Designing a nanobody against a Desulfobacterales thioredoxin

The target is a thiol reductase thioredoxin from Desulfobacterales: MGFDSLPVKGKVTLIDLGSNSCIPCKMMAPILEKIKERYQGKAEVIVIDIYKYRDQAQRFKIRAIPTQIFFNEKGDEVFRHLGFMSEKDIVSKMRELGVN

The starting nanobody (VHH) is: QVQLVESGGGLVQAGGSLRLSCAASGNLSNFNSMGWYRQTPGSQRELVATIFSEGGNYAGNTNYVDSVKGRFTISGDNAKNTVYLQMSSLKPEDTAVYYCNLYKHYLVDTKPPSYWGQGTQVTVSS

Folding the sequences together gives this model.
């Protein structure tokens, strides 16, 4: 699956950019699995390993990992968070963007 | 190389407070995150809180697990290259070995290293 189709128009998209060797990223893995399940069919939740897909770090202009980027249904970036993001904070941002 | 030295652990009654310190030395260049993790016997280390720095300059980008929000505060002292965890309203469930970690963010060809302290015991009695 190519990442060139992200963000997905018509849905809120959350992109988490990280790595499997990044300790805070590893702590987010179970959270992101819960988030994918919660928002299945309601929002796109995509995890990108920037050491496997190095062009994506440059494309999204990230400075550190993990980084979470939220896109509205029009495909506009509306919020960016640096570091570990808790489940409650992700759910709160999704609600702010109209995803329940 | 980076060295991390924790201090400030101990025995405290429930409802009490402790302040943990983590002094960092060595190559602190580039963008780093420092943080506190904790571990009980038989469990994996759990993230507690992190703070980001660039060249030892702590910018206040802090993150916490939900279980400690409102009770724990992570902060840094730029002059001392030291990160603190102020723990308040302590509960017996906070009993653990607390480890300081530094993760160097390096977005080029090699995966960045991380460094751990030796840990400091926090025991909260009921």
């Amino acid at each position: 699956m190519g990442f060139d189709s992200l963000p997905v128009k018509g849905k809120v998209t959350l992109i988490d950019l990280g790595s499997n060797s990044c300790i805070p990223c590893k702590m987010m893995a179970p959270i992101l699995e819960k988030i994918k399940e919660r928002y299945q069919g309601k929002a796109e939740v995509i995890v990108i390993d920037i050491y496997k897909y190095r062009d994506q770090a440059q494309r999204f202009k990230i400075r550190a990992i993990p980084t979470q980027i939220f896109f509205n249904e029009k495909g506009d970036e509306v919020f960016r968070h640096l570091g570990f993001m808790s489940e409650k904070d992700i759910v709160s941002k999704m609600r702010e963007l109209g995803v329940n | 190389q980076v060295q991390l030295v924790e201090s400030g652990g101990g025995l405290v009654q429930a409802g009490g407070s402790l302040r943990l310190s983590c002094a960092a030395s060595g190559n602190l260049s580039n963008f780093n995150s420092m943080g506190w993790y904790r571990q009980t016997p038989g469990s994996q280390r759990e993230l507690v809180a992190t703070i980001f720095s660039e060249g030892g300059n702590y910018a206040g980008n802090t993150n916490y697990v939900d279980s400690v929000k409102g009770r724990f505060t992570i902060s840094g002292d730029n002059a001392k290259n030291t990160v603190y965890l102020q723990m308040s309203s302590l509960k017996p469930e906070d009993t653990a070995v607390y480890y300081c970690n530094l993760y160097k963010h390096y977005l080029v060809d090699t995966k960045p290293p991380s460094y751990w302290g030796q840990g400091t015991q926090v025991t909260v009695s009921s």

The site includes the target's S21, C22, I23 and P24, loops around Y51 and R63 to P66, and a stretch from H81 to D89. The nanobody meets it with framework residues and its three binding loops, CDR1 to CDR3. Numbering is sequential along each chain and follows no antibody scheme.

All structures and outcomes are computed rather than measured, with binding judged by how a structure prediction model scores each interface. Each candidate is built on and compared with the working design, the best sequence so far.

Candidate 1. What happens with S33P, L107W and K111Y together? In the nanobody, S33 of CDR1 grazes target P24, L107 of CDR3 rests against target R63, and K111 has no stable partner.

Prediction: The candidate ranks far lower, and the model cannot place it with confidence. Proline may distort CDR1, or tryptophan may crowd the interface, but the effects cannot be separated.

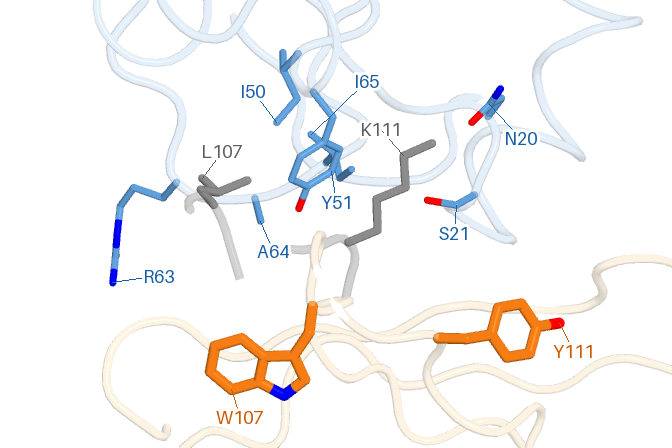
L107W and K111Y are overlaid on the earlier pose near target Y51, R63 and A64, with old side chains gray, new ones orange and target residues blue. In every panel, a dashed line is a polar contact in that particular model; a bond that most other predictions lack is treated as absent in the text.

Candidate 2. How do S33G, F52P and Y106K fare? Binder S33 lightly touches target P24, F52 in CDR2 lies against target L82 and G83, and the backbone of Y106 in CDR3 hydrogen-bonds to target Y51.

Prediction: They are expected to reduce affinity sharply, and no reliable pose emerges. With all three loops altered, no single substitution can be blamed.

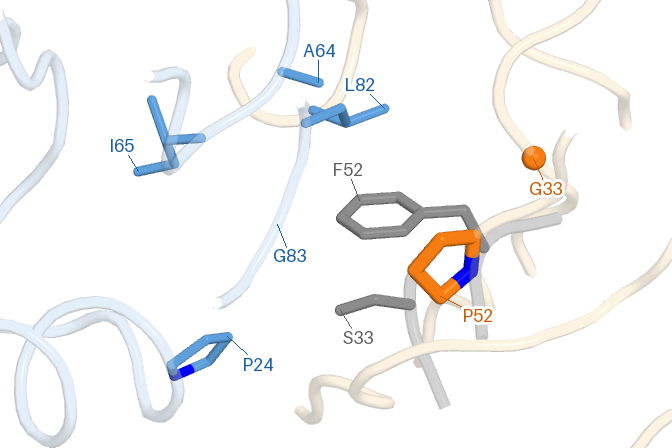
F52P and S33G are shown with target P24, L82 and G83.

Candidate 3. What does F52T do alone? It replaces the CDR2 ring that meets target L82 and G83 with a small, polar side chain.

Prediction: This candidate is far inferior by the score and has no dependable placement. At this stage, the nanobody probably relies on that ring to cover the target's hydrophobic patch.

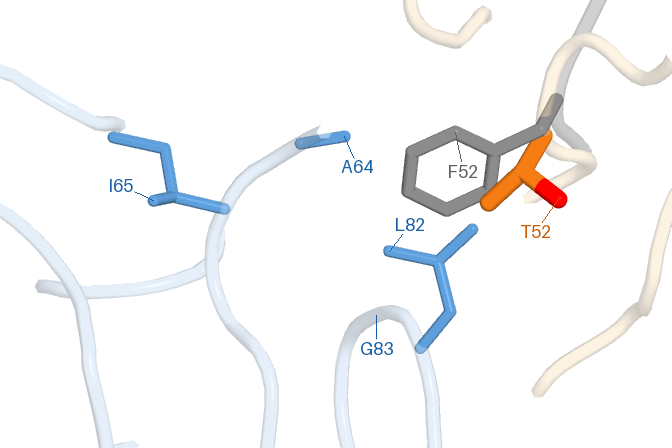
F52T is overlaid on the earlier pose beside target A64, L82 and G83.

Candidate 4. What follows from Y103D, H105F and K111R in CDR3? Binder Y103 touches target C22, while H105 contacts target A64 and I65 and hydrogen-bonds to the latter's backbone. Binder K111 has no lasting contact.

Prediction: The trio ranks far lower, with its position uncertain. Phenylalanine cannot make histidine's side-chain hydrogen bond, which is one possible cost among several.

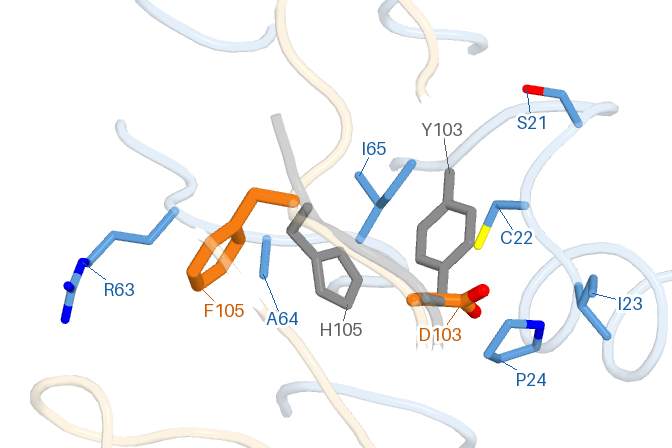
H105F and Y103D are laid onto the earlier pose near target C22, A64 and I65.

Candidate 5. Where do E54G, Y103R and D109W rank? Binder E54 in CDR2 forms a salt bridge with target R63, Y103 meets target C22, and D109 in CDR3 brushes target R54.

Prediction: They rank far below the working design and yield no trustworthy pose. Removing two acidic residues near target arginines while adding a positive charge may spoil the electrostatic match.

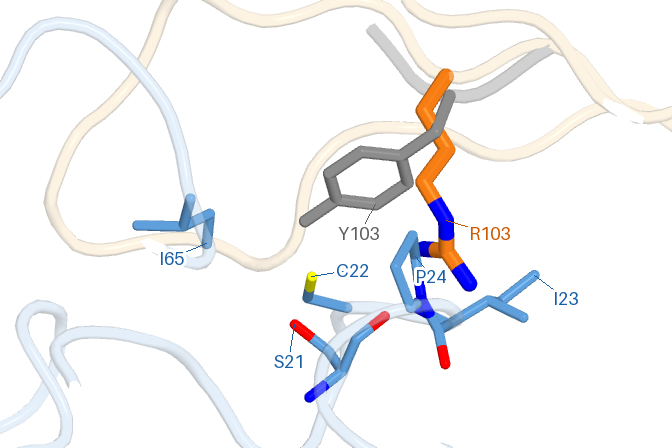
Y103R is overlaid on the earlier pose by target C22, I23 and P24.

Candidate 6. What is the effect of F31V? This CDR1 phenylalanine lies against target A64 and L82.

Prediction: A large drop in affinity is expected, and the model finds no convincing arrangement. Valine is also hydrophobic, but may be too short to reach both partners.

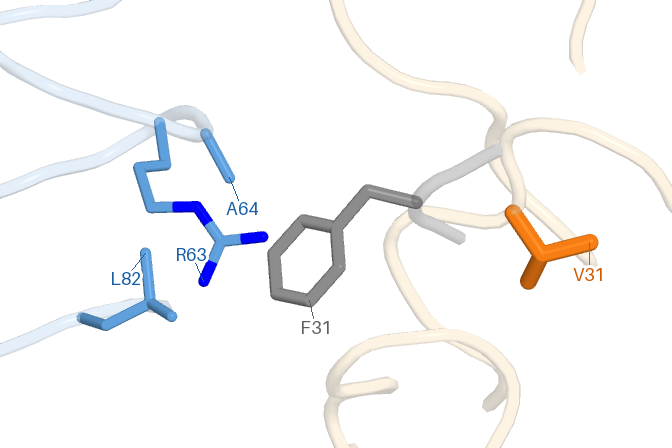
F31V is laid onto the earlier pose with target R63, A64 and L82.

Candidate 7. How does S33W compare? The small CDR1 serine only skims target P24.

Prediction: It is far superior by the score and becomes the working design. W33 packs against target P24, L82 and G83 and hydrogen-bonds to the backbone of target I65. The indole probably fills an underused hydrophobic space while its NH satisfies a backbone carbonyl. Elsewhere, binder D109 and T110 gain contacts with target Y51, and binder F52 leaves target G83.

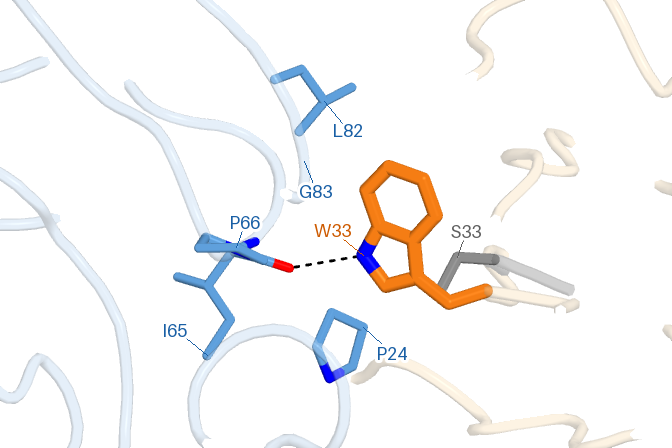
S33W is shown among target P24, I65, L82 and G83.

Candidate 8. With W33 in place, what does E54L do? The CDR2 glutamate pairs with target R63.

Prediction: The substitution is expected to reduce affinity greatly. Leucine hardly reaches the arginine and cannot balance its charge, a likely cause. Binder W33, V108 and T110 also lose contacts with target P24, R54 and Y51, respectively.

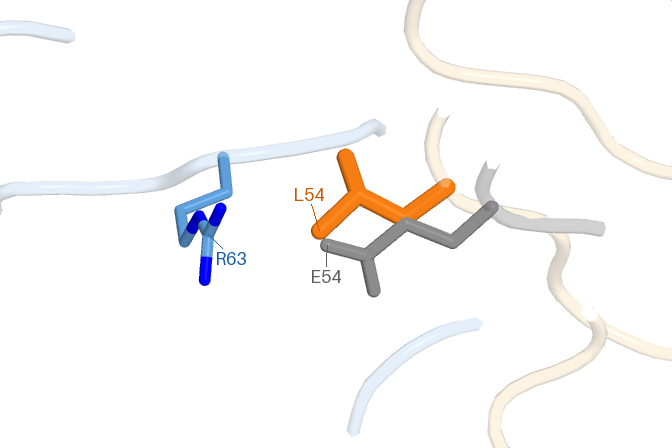
E54L is shown beside target R63.

Candidate 9. What about T110I? This CDR3 threonine leans on target Y51, and its backbone hydrogen-bonds to target S21.

Prediction: The candidate ranks lower. The backbone bond survives and binder F52 gains a contact with target R63, but the packing against target Y51 disappears. The larger, nonpolar isoleucine may fit this spot less well.

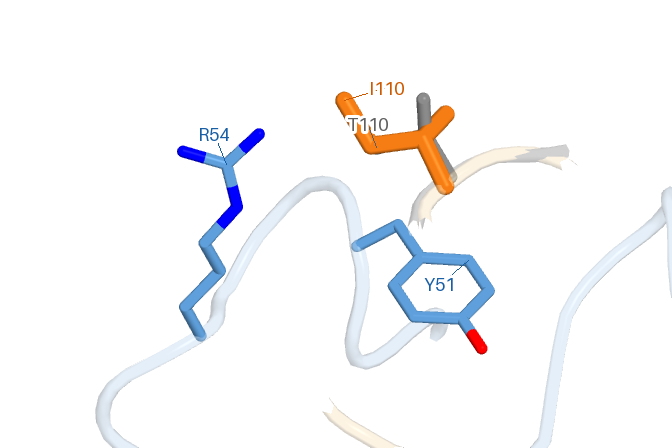
T110I appears with target Y51 and R54.

Candidate 10. How does Y103L fare? In the working design, this CDR3 tyrosine sits against target C22 and I23.

Prediction: It is far inferior by the score, with no reliable pose. Hydrophobicity alone appears insufficient here, perhaps because leucine lacks tyrosine's reach and polar tip.

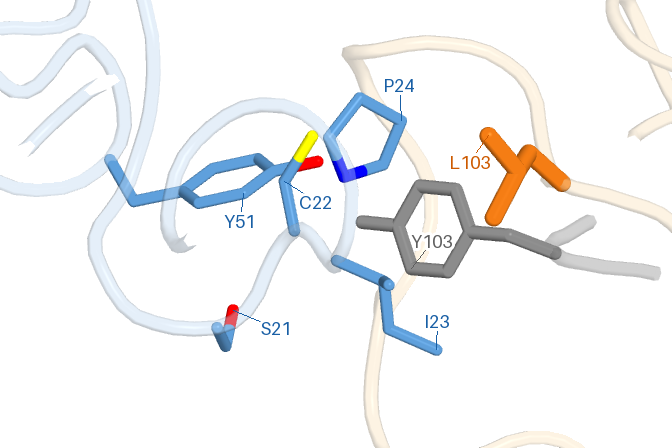
Y103L is shown near target C22, I23 and P24.

Candidate 11. What changes with N101Y? The asparagine, at the base of CDR3, makes only glancing contact with target I23.

Prediction: The candidate ranks much lower. Tyrosine merely grazes target P24, and framework D66 loses its hydrogen bond to the backbone of target K88. The added bulk may shift the nanobody without supplying useful packing.

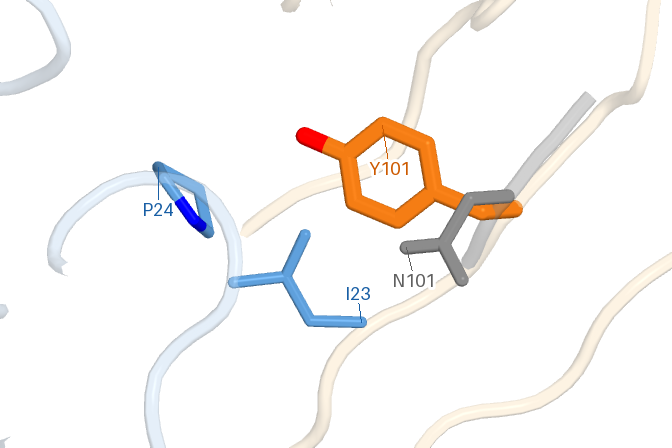
N101Y is shown next to target I23 and P24.

Candidate 12. What comes of W33S, Y103M and H105F? Binder W33 covers target P24, L82 and G83, Y103 meets target C22 and I23, and H105 meets target A64 and I65. Both W33 and H105 hydrogen-bond to the target backbone at I65.

Prediction: Affinity is expected to fall steeply, and the complex cannot be confidently modelled. Undoing S33W probably contributes, although the other substitutions may too.

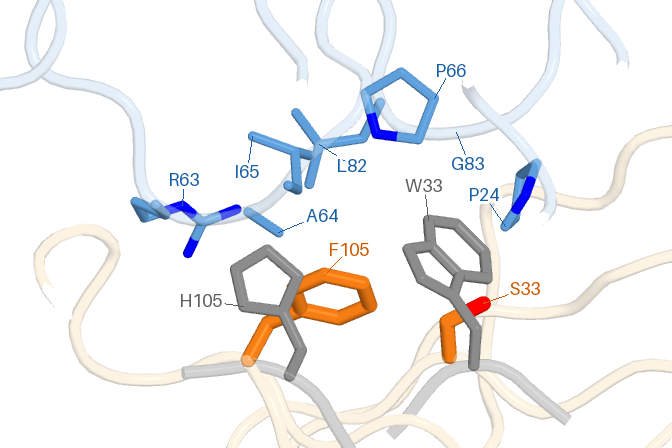
H105F and W33S appear with target P24, A64, I65 and L82.

Candidate 13. How does a different aromatic, W33Y, compare? The tryptophan spans target P24, L82 and G83 and bonds to the backbone of target I65.

Prediction: Tyrosine is inferior by the score. It still touches target P24 and G83, but loses target L82 and the hydrogen bond. This suggests that the indole's breadth and the position of its NH matter beyond aromatic character.

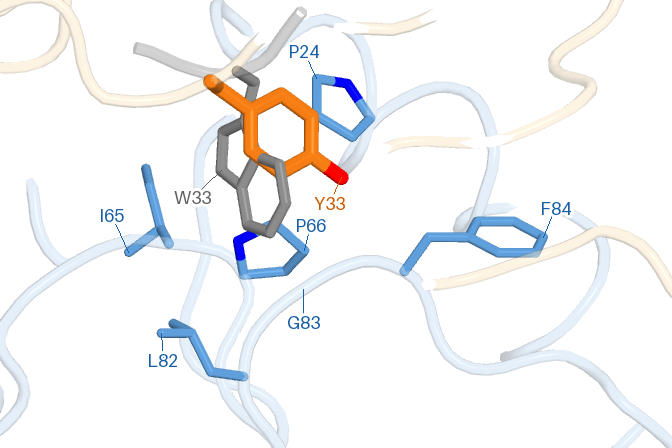
W33Y is shown among target P24, I65, L82 and G83.

Candidate 14. What do F52L, Y103L and L107F do together? Binder F52 now contacts target A64 and L82, Y103 contacts target C22 and I23, and L107 contacts target R63 and A64.

Prediction: The combination ranks far lower and has no convincing placement. Y103L alone already causes a large drop, so this says little about the other two.

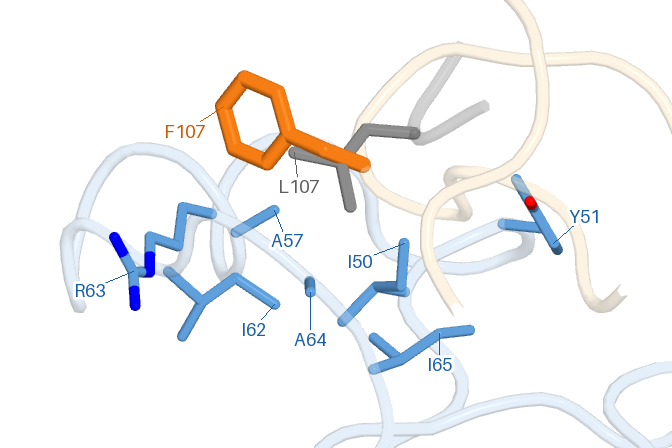
L107F is shown near target I50, Y51, R63 and A64.

Candidate 15. What does adding a hydroxyl through F31Y do? In the working design, this CDR1 ring only brushes target R63.

Prediction: It is expected to reduce affinity substantially. Y31 finds no stable partner, and binder W33 loses its packing against target P24. An indirect disturbance of CDR1 is possible, but the contacts do not explain so large a drop.

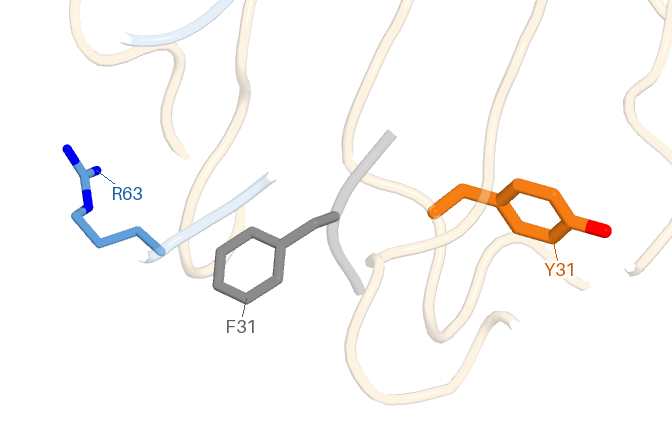
F31Y appears beside target R63.

Candidate 16. Where does T110R rank? The threonine rests on target Y51 and bonds through its backbone to target S21.

Prediction: It ranks below the working design. Arginine keeps both contacts and adds a hydrogen bond to the backbone of target Y51, but it also approaches target R54. Repulsion between the positive charges may outweigh the extra bond.

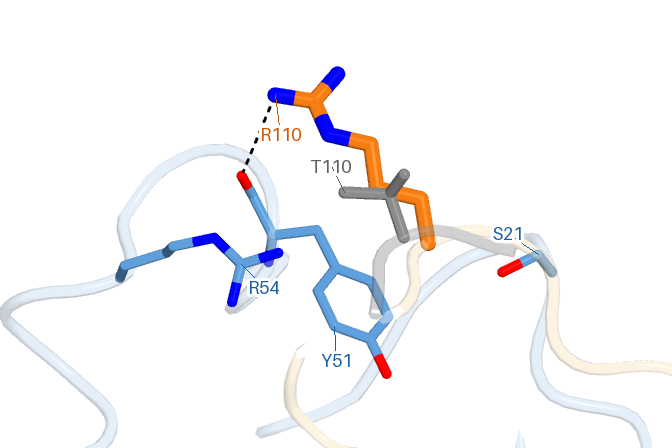
T110R is shown with target S21, Y51 and R54.

Candidate 17. What is the effect of S114T? This serine, late in CDR3, scarcely reaches target I23.

Prediction: The candidate is far inferior by the score. Threonine now packs against target I23, while binder W33 loses contact with target P24. The extra methyl may nudge the interface, though these small changes hardly account for the size of the loss.

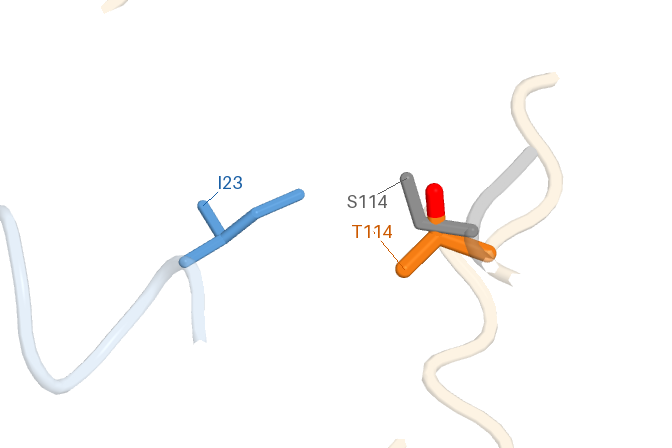
S114T is shown next to target I23.

Candidate 18. How do F52P, Y103E and P113L fare? Binder F52 lies against target A64 and L82, Y103 meets target C22 and I23, and P113 in CDR3 has no regular partner.

Prediction: The trio is expected to enhance affinity and becomes the working design. E103 keeps both packing partners and adds a hydrogen bond to the backbone of target I23, while P52 and L113 make no lasting target contact. Binder F31, L47 and H105 gain packing against target A64, P24 and C22, respectively, and binder D109 and T110 give up earlier contacts around target Y51 and S21. Glutamate plausibly reaches a backbone NH that leucine cannot bond to, but no substitution here can be credited alone.

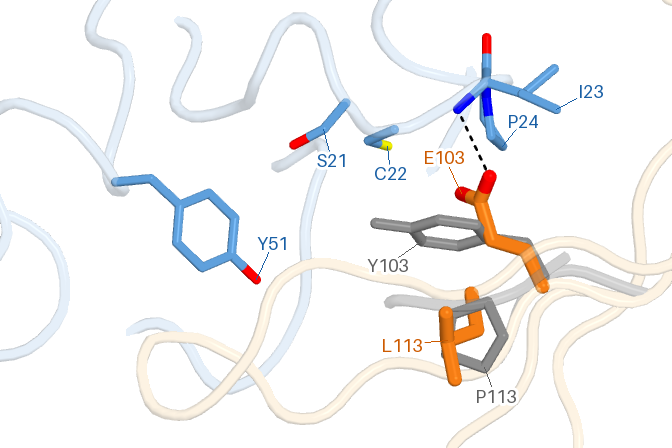
Y103E and P113L are shown near target S21, C22, I23 and Y51.

Candidate 18 is the best design overall. It carries S33W, F52P, Y103E and P113L, ranks far higher than the start, and has a confidently predicted interface.

Its sequence is: QVQLVESGGGLVQAGGSLRLSCAASGNLSNFNWMGWYRQTPGSQRELVATIPSEGGNYAGNTNYVDSVKGRFTISGDNAKNTVYLQMSSLKPEDTAVYYCNLEKHYLVDTKPLSYWGQGTQVTVSS

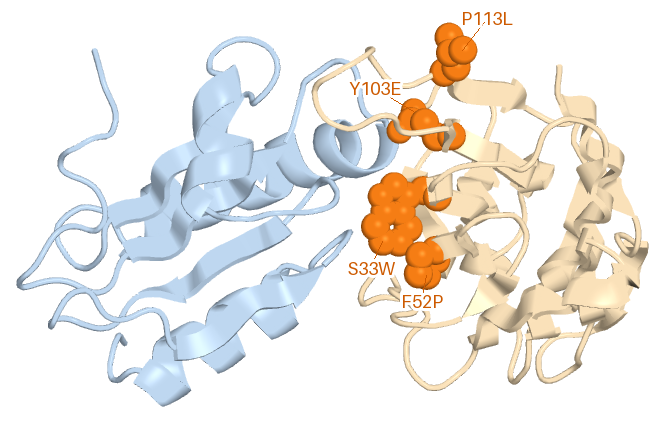
The final complex shows the target in pale blue and the nanobody in pale orange, with side chains that differ from the start as orange spheres.

What does this target want from a binder? The predictions most clearly favor tryptophan at binder position 33, where one side chain covers target P24, L82 and G83 and hydrogen-bonds to the backbone of target I65. At binder position 103, they favor packing against target C22 and I23 with a polar tip, from tyrosine or, alongside P52 and L113, glutamate. Context matters: F52 appears important at the start, yet proline is accommodated in the final combination, perhaps because W33 covers part of the same patch.

The rest of the modelled interface draws on CDR3, with H105 against target C22 and I65, L107 against target R63 and A64, and K111 and P112 around target S21 and Y51. In the framework, hydrophobic Y37, L47 and W116 together cover target I23, M27 and F84, while polar N63, D66 and K69 bond to the target stretch from H81 to D89. No candidate tests these framework positions.

The predictions also favor keeping binder F31, E54, N101, T110 and S114, although not all make steady contacts in the final complex. They disfavor leucine at 54 or 103, added bulk at 101 or 114, and arginine at 110, close to target R54. An added contact is no guarantee of a higher rank, so each substitution is best judged across the whole predicted interface.